# Reshaping a minibinder against a Trm112 family protein

Let's begin with a tyrosine, set in a loop between a proline and a pair of methionines. It marked a largely hydrophobic site on our target, a Trm112 family protein from the TACK group. All structures here were modeled, and the effects on binding were estimated from them, without experimental testing.

Here was the target: MKYRLMDILACPMCKKAPLKLLTLKVEDREPPPTVPSKCRFYCAWKKGDVDEVKPSDEDCRECFSKEIVEGVLLCDGCGRWYPIIDEIPYMMPDEIRLSYLDVKEQELMFMRRWLDLLPKEVVEEGKPFNAESLKELKE

And here was the starting binder, 67 residues long: QKFPSLADLLGGGIPEKVDFNNPEDVAEFLKEYSDDPPSLEEVKELMKEAKKISPLELHRRFMRYLK

The predicted pose of the binder on its target:
């Protein structure tokens, strides 16, 4: 996932944007020869509104050299969390996350994998589920 | 047993200007936000496959186009 994607993502349940980003694993990548157009509303690289932080072309080139491999998206409006797994943000509504076993198992395995680094907002207070649900995994 | 549509998966978390039931709208959205956007024909194929693959695989295939 590129940081730029934060400019278009909102909570699938409550629609709040921007989401809060916690990076767990970030890797360097070869940027494209031409950096895409600048973010419209929110700069996740500089952590502020585009009109306030005013990212330079060089800020955006550095931003595009990064790939978020693992992370968490947090909605501070409703307390929901959404994992970034193998460069992909999983932004599914509660009905899908709770009803499809392969979806829930992937997200529980993510929580188990990062348990020591994840904040209380995910592991203790997270919605639609938290670390109490780890007992559903078979080991 | 019912496989969700692309709209069921994405319609809440991405800007509402896109009708995720319309392949032309999806293709136009991806032209703006992808480094290597799919053709309209590739979008139509993905949306046909949506009824045959798990929600997890559908979400993964779509989100790979976004950067």
């Amino acid at each position: 996932m590129k940081y730029r994607l934060m400019d278009i993502l909102a909570c699938p349940m409550c629609k709040k944007a921007p989401l809060k980003l916690l990076t767990l694993k970030v890797e360097d990548r070869e940027p494209p020869p031409t950096v895409p157009s600048k973010c419209r509303f929110y700069c996740a690289w500089k952590k502020g509104d585009v009109d306030e932080v005013k990212p330079s072309d060089e800020d955006c080139r550095e931003c595009f050299s990064k790939e978020i491999v693992e992370g968490v998206l947090l909605c501070d409006g409703c307390g929901r969390w959404y994992p970034i797994i193998d460069e992909i943000p999983y932004m599914m509504p509660d009905e899908i996350r709770l009803s499809y076993l392969d979806v829930k198992e992937q997200e529980l395995m993510f929580m188990r994998r990062w348990l020591d680094l994840l904040p209380k907002e995910v592991v203790e207070e997270g919605k639609p589920f938290n670390a109490e649900s780890l007992k559903e995994l078979k080991e | 047993q019912k496989f969700p549509s692309l709209a069921d998966l994405l319609g809440g978390g991405i800007p509402e200007k896109v009708d995720f039931n319309n392949p032309e709208d999806v293709a136009e959205f991806l032209k703006e936000y992808s480094d290597d956007p799919p053709s309209l024909e590739e979008v139509k194929e993905l949306m046909k496959e949506a009824k045959k693959i798990s929600p997890l695989e559908l979400h993964r295939r779509f989100m790979r186009y976004l950067k």

That tyrosine was Y90. The binder's fourth helix met it with L56, H59 and R60, while F29 and Y33, on the second helix, rested against target I8.

## 1. H59N

For binding to the target, H59N was predicted to be neutral. The histidine had hydrogen-bonded to the backbone of target P89 and M91. The smaller asparagine let go of M91 but kept the P89 bond and the packing against Y90 and M92, which perhaps sufficed. The starting design remained the running best.

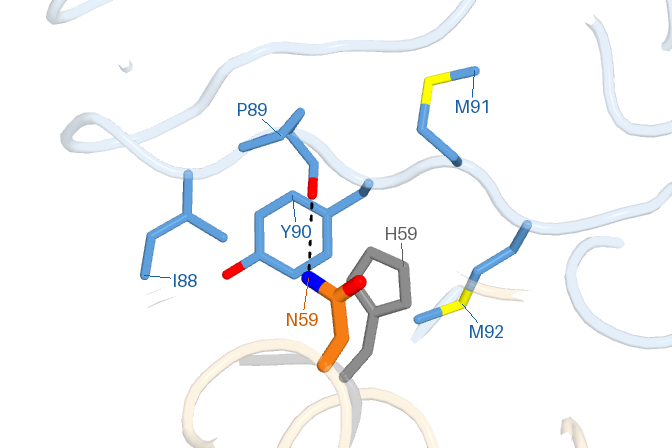
H59N beside target I88 through M92, with the old side chain gray, the new one orange and target residues blue. Throughout, dashed lines are the polar contacts of just the one model drawn; the text counts only contacts that most of the models share.

## 2. F29Y/P55D

Due to F29Y/P55D, the modeled interaction was severely undermined. Binder F29 had leaned on target I8, and P55, in the fourth helix, on target I96 and Y100. This mutant could not be placed reliably. Added polarity at hydrophobic contacts was a plausible cause, but we couldn't blame either substitution alone.

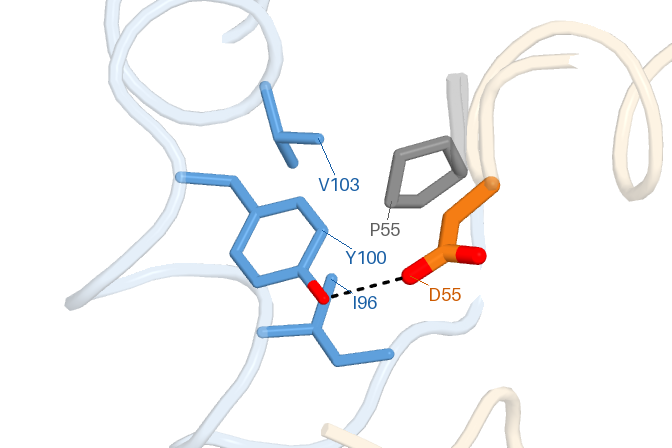
P55D with target I96, Y100 and V103.

## 3. I14E

Compared with the running best, the binder carrying I14E showed a loss of predicted affinity. This loop isoleucine had only grazed target I8 and L9, and the glutamate grazed target F41 instead. Such faint contacts explained little, though a charge may have suited those greasy surroundings poorly.

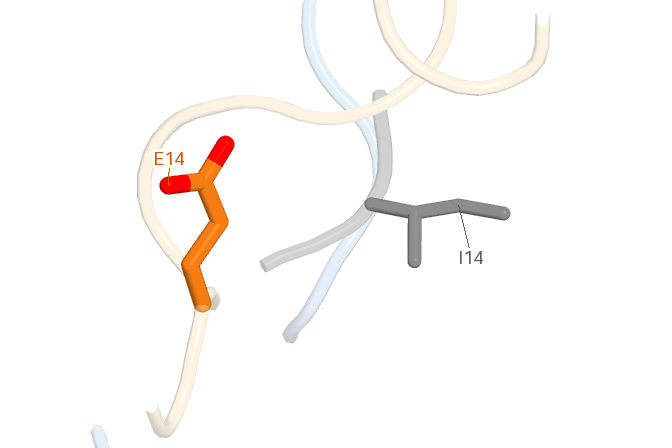
I14E, with the old binder overlaid on the new pose and no target residue near enough to draw.

## 4. K67Q

Next came K67Q, and predicted binding held. The binder's terminal lysine had scarcely reached target K2, whereas glutamine hydrogen-bonded to the backbone of target M1 and E87. Those new bonds brought no evident advantage, and the substitution was left behind.

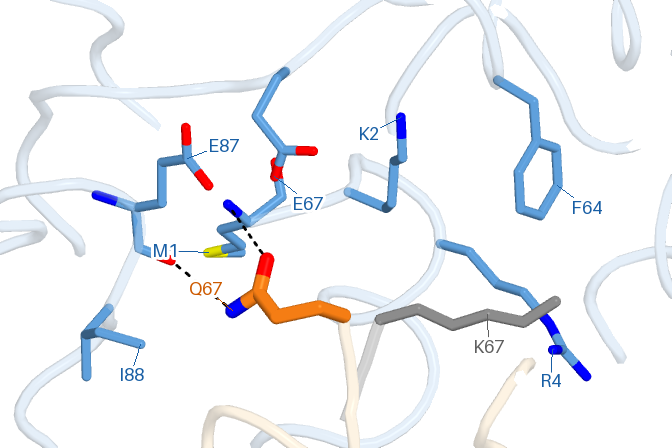
K67Q among target residues including M1, K2, E67 and E87.

## 5. I14M/L56R

Computed binding, given I14M/L56R, stayed level. The methionine settled against target L9. At binder position 56, arginine gave up the leucine's packing with target Y90 and V103 but hydrogen-bonded to Q106, while binder R60 lost its bonds to target Y90 and Q106. Gains and losses may have canceled, and neither substitution was kept.

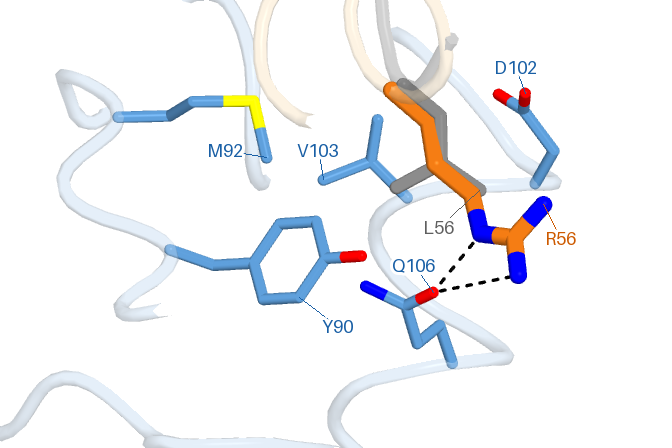
L56R with target Y90, M92, D102, V103 and Q106.

## 6. F29V

As far as predicted binding went, F29V was detrimental. The phenylalanine had reached target I8, but valine, probably too short, made no lasting contact. The backbone hydrogen bond between binder G13 and target A10 also disappeared.

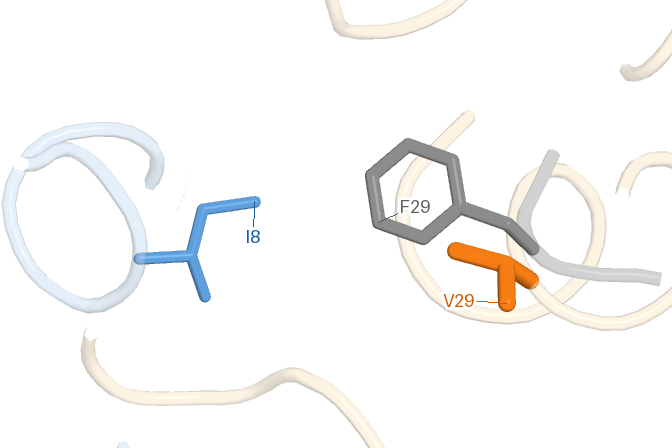
F29V beside target I8.

## 7. L9V

For binding to the target, L9V was predicted to be beneficial. This leucine in the first helix had packed against target M92 and I96; valine merely brushed them, along with M91 and P93. The contacts didn't explain the gain, though less bulk might have eased the fit. This mutant became the running best.

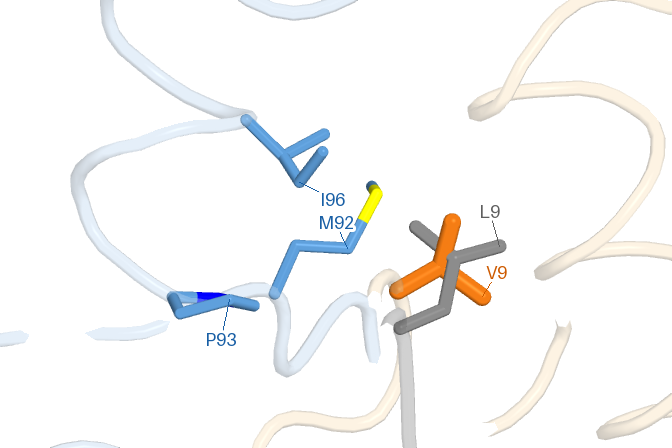
L9V with target M92, P93 and I96.

## 8. D8L

Due to D8L, the modeled interaction was undermined. The aspartate, also in the first helix, had skimmed target P93 and I96. Leucine packed against I96, but binder L56 came away from target V103, and binder M63 from target P89. A local gain may thus have unsettled the fourth helix.

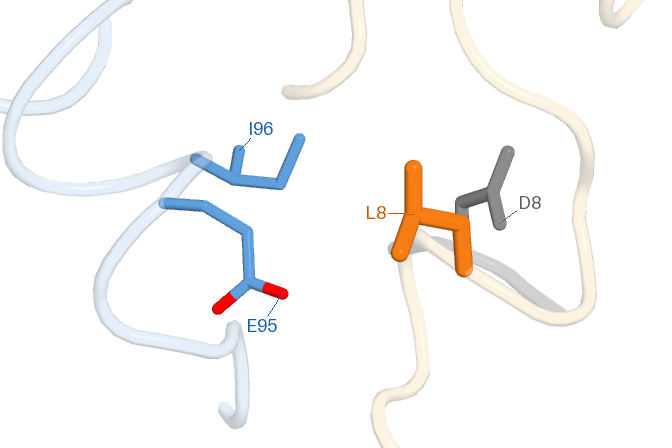
D8L beside target E95 and I96.

## 9. G13Y

Compared with the running best, the binder carrying G13Y showed a large loss of predicted affinity. This loop glycine had hydrogen-bonded, backbone to backbone, with target A10. Tyrosine lay against target I8 and L9 instead; the A10 bond shifted to binder G12, and binder P15 lost contact with A10. The side chain apparently forced a costly rearrangement.

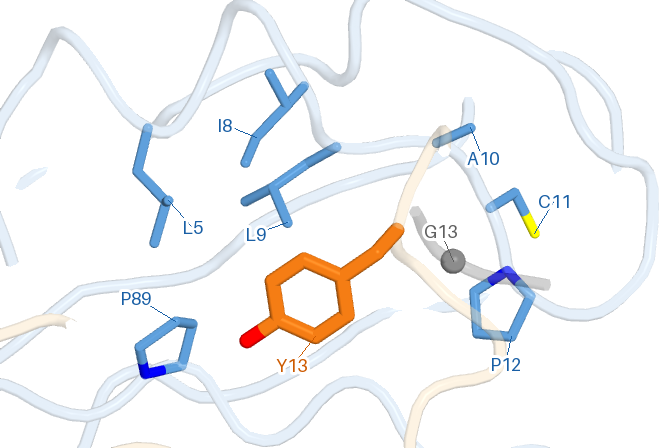
G13Y among target residues including I8, L9 and A10.

## 10. G11V

Then came G11V, and predicted binding worsened. The glycine's backbone had hydrogen-bonded to target K15, which valine hardly touched. Binder E16 also lost its salt bridge to target R40. A branched side chain may have restricted the loop's shape.

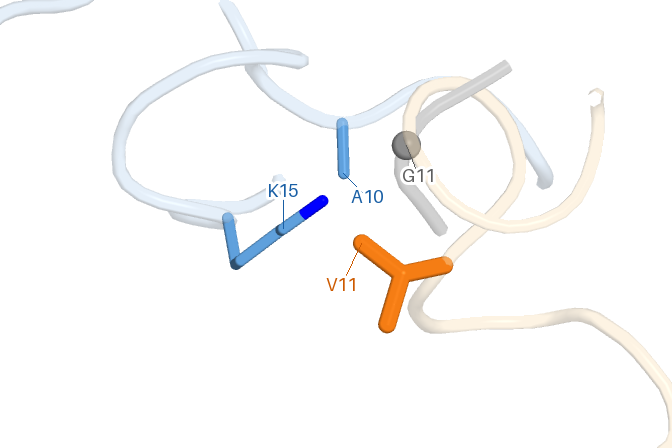
G11V near target A10 and K15, with the old binder overlaid on the new pose.

## 11. G13L

Computed binding, given G13L, dropped. Leucine only grazed target I8 and L9, and the backbone bond to target A10 again passed from binder position 13 to G12. Aromatic and aliphatic side chains had now caused similar shifts, suggesting that the loop relied on glycine's smallness or flexibility.

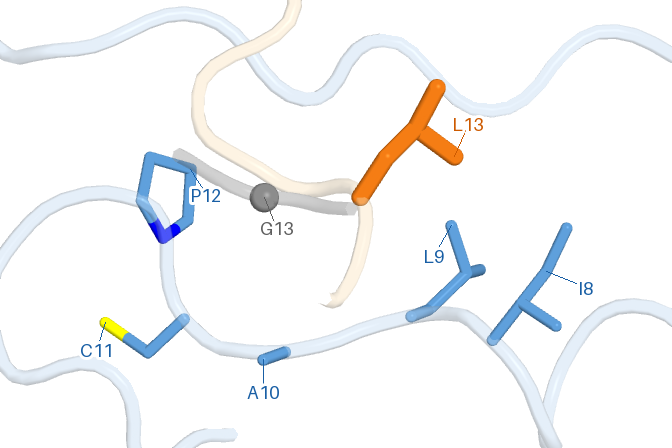
G13L beside target I8 through P12.

## 12. F29M

As far as predicted binding went, F29M was detrimental. Methionine, though longer than valine, also failed to maintain the contact with target I8, and target R40 switched its salt bridge from binder E16 to E32. Hydrophobicity alone seemed insufficient; the phenyl ring's shape probably mattered.

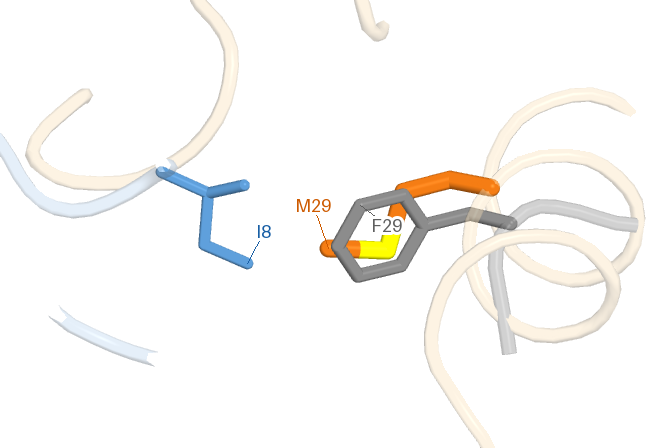
F29M beside target I8.

## 13. L66R

For binding to the target, L66R was predicted to be highly detrimental. The leucine, late in the fourth helix, had nestled against target L5. With arginine, no trustworthy arrangement of the complex emerged, so we could only infer that this hydrophobic spot disfavored a long, charged side chain.

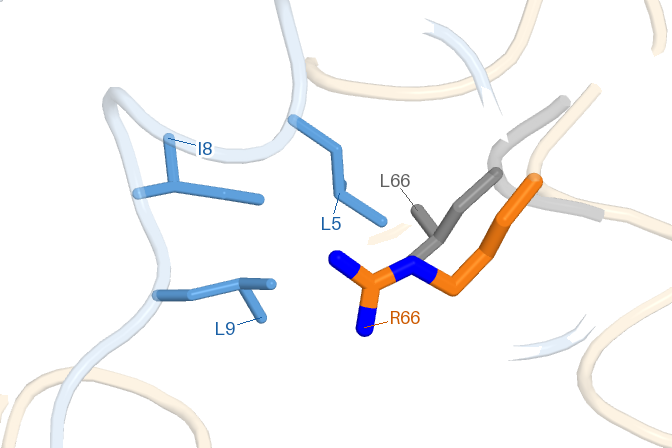
L66R with target L5, I8 and L9.

## 14. D8H/H59E

Due to D8H/H59E, the modeled interaction was badly undermined. Binder position 8 traded light contact with target P93 and I96 for a backbone bond to A10 and packing against P12. Binder E59 kept the hydrogen bond to target M91 but lost that to P89. A carboxylate, normally unable to donate hydrogen bonds, may have fitted poorly there, although neither substitution was tested alone.

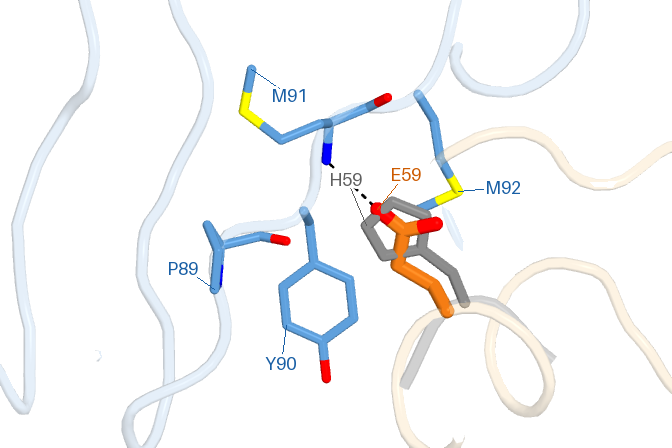
H59E beside target P89, Y90, M91 and M92.

## 15. E16D

Compared with the running best, the binder carrying E16D showed essentially no change in predicted affinity. Shortening this loop residue removed its salt bridge to target R40, leaving a glancing contact with target K15. The bridge therefore seemed dispensable. The running best still carried only L9V.

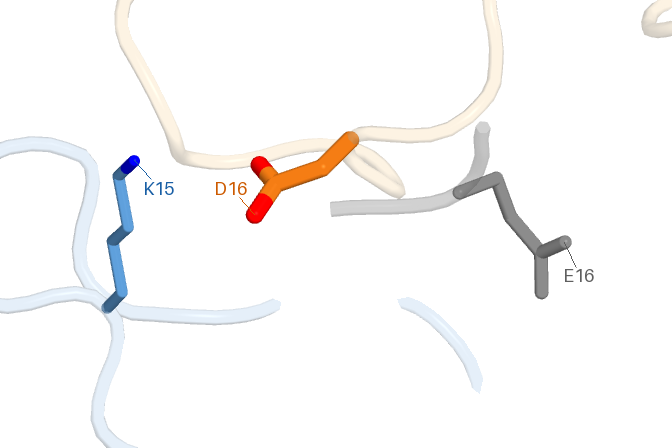
E16D near target K15, with the old binder overlaid on the new pose.

## 16. D35G

We came to D35G, and predicted binding improved. The loop aspartate had brushed target P36 and F64; glycine brushed target P32, T34 and P36. These light contacts left the reason unclear, but losing a charge or gaining flexibility may have helped beside this proline-rich stretch. D35G joined L9V in the running best.

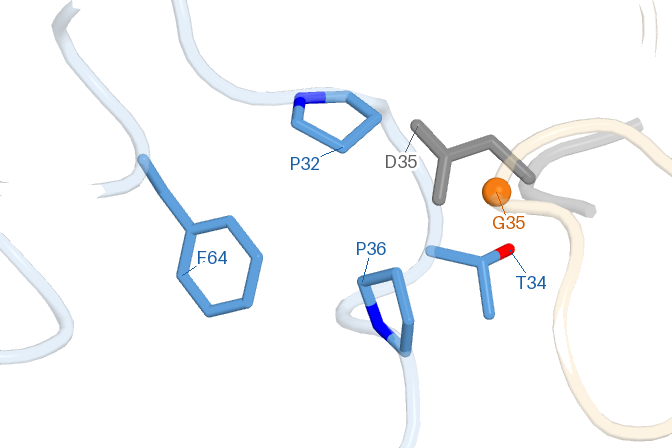
D35G with target P32, T34, P36 and F64.

## 17. Y33E/M47F

Computed binding, given Y33E/M47F, rose. Like the tyrosine, glutamate made a backbone hydrogen bond to target R4 and lay against I8, but it added a salt bridge to R4. Binder position 47, in the third helix, had no persistent target contact before or after. The charge pairing was a tempting explanation, yet F47 could have acted through the fold. Both were carried forward.

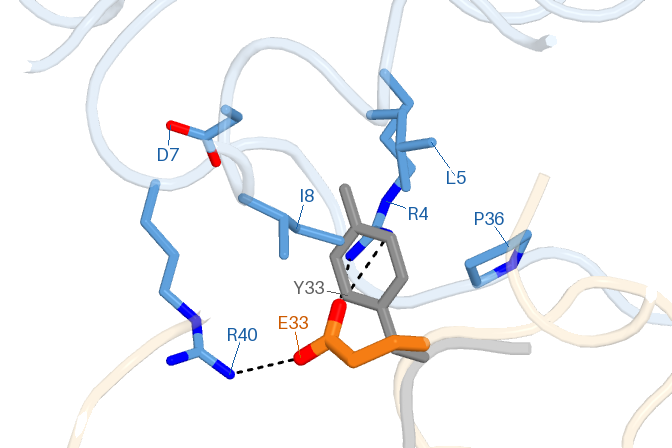
Y33E among target residues including R4, I8 and R40.

## What the predictions favored

The overall best design carried L9V/Y33E/D35G/M47F and was predicted to bind far better than the start, with a confidently modeled interface.

Here was its sequence: QKFPSLADVLGGGIPEKVDFNNPEDVAEFLKEESGDPPSLEEVKELFKEAKKISPLELHRRFMRYLK

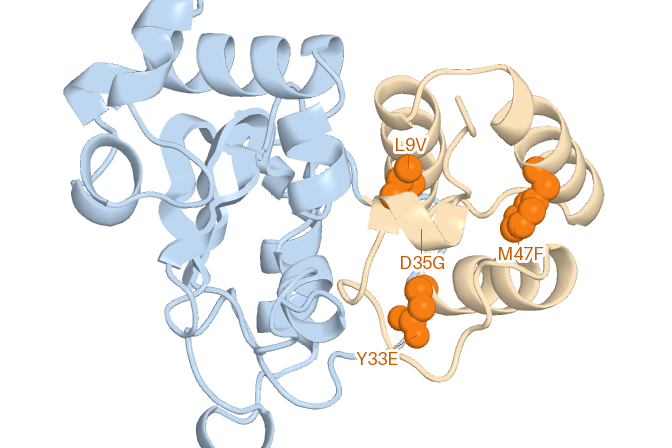
The final complex, with the target pale blue, the binder pale orange and side chains differing from the start as orange spheres.

So what did this target want? The predictions favored a fourth helix mixing hydrophobic packing with hydrogen-bond donors: binder L56 and R60 at target Y90, histidine or asparagine at binder position 59 against the neighboring backbone, and binder P55, M63 and L66 against target Y100, I88 and L5, respectively.

Elsewhere on the binder, they favored phenylalanine at 29, the smaller valine at 9, and glycines at 11, 13 and 35. Glutamate at 33, facing target R4, was favored too, though tested only alongside F47.

They argued against bulk at binder positions 11 and 13, aliphatic replacements at 29, leucine at 8, and charge beside the target's L5, I8 and L9 patch, whether glutamate at binder position 14 or arginine at 66.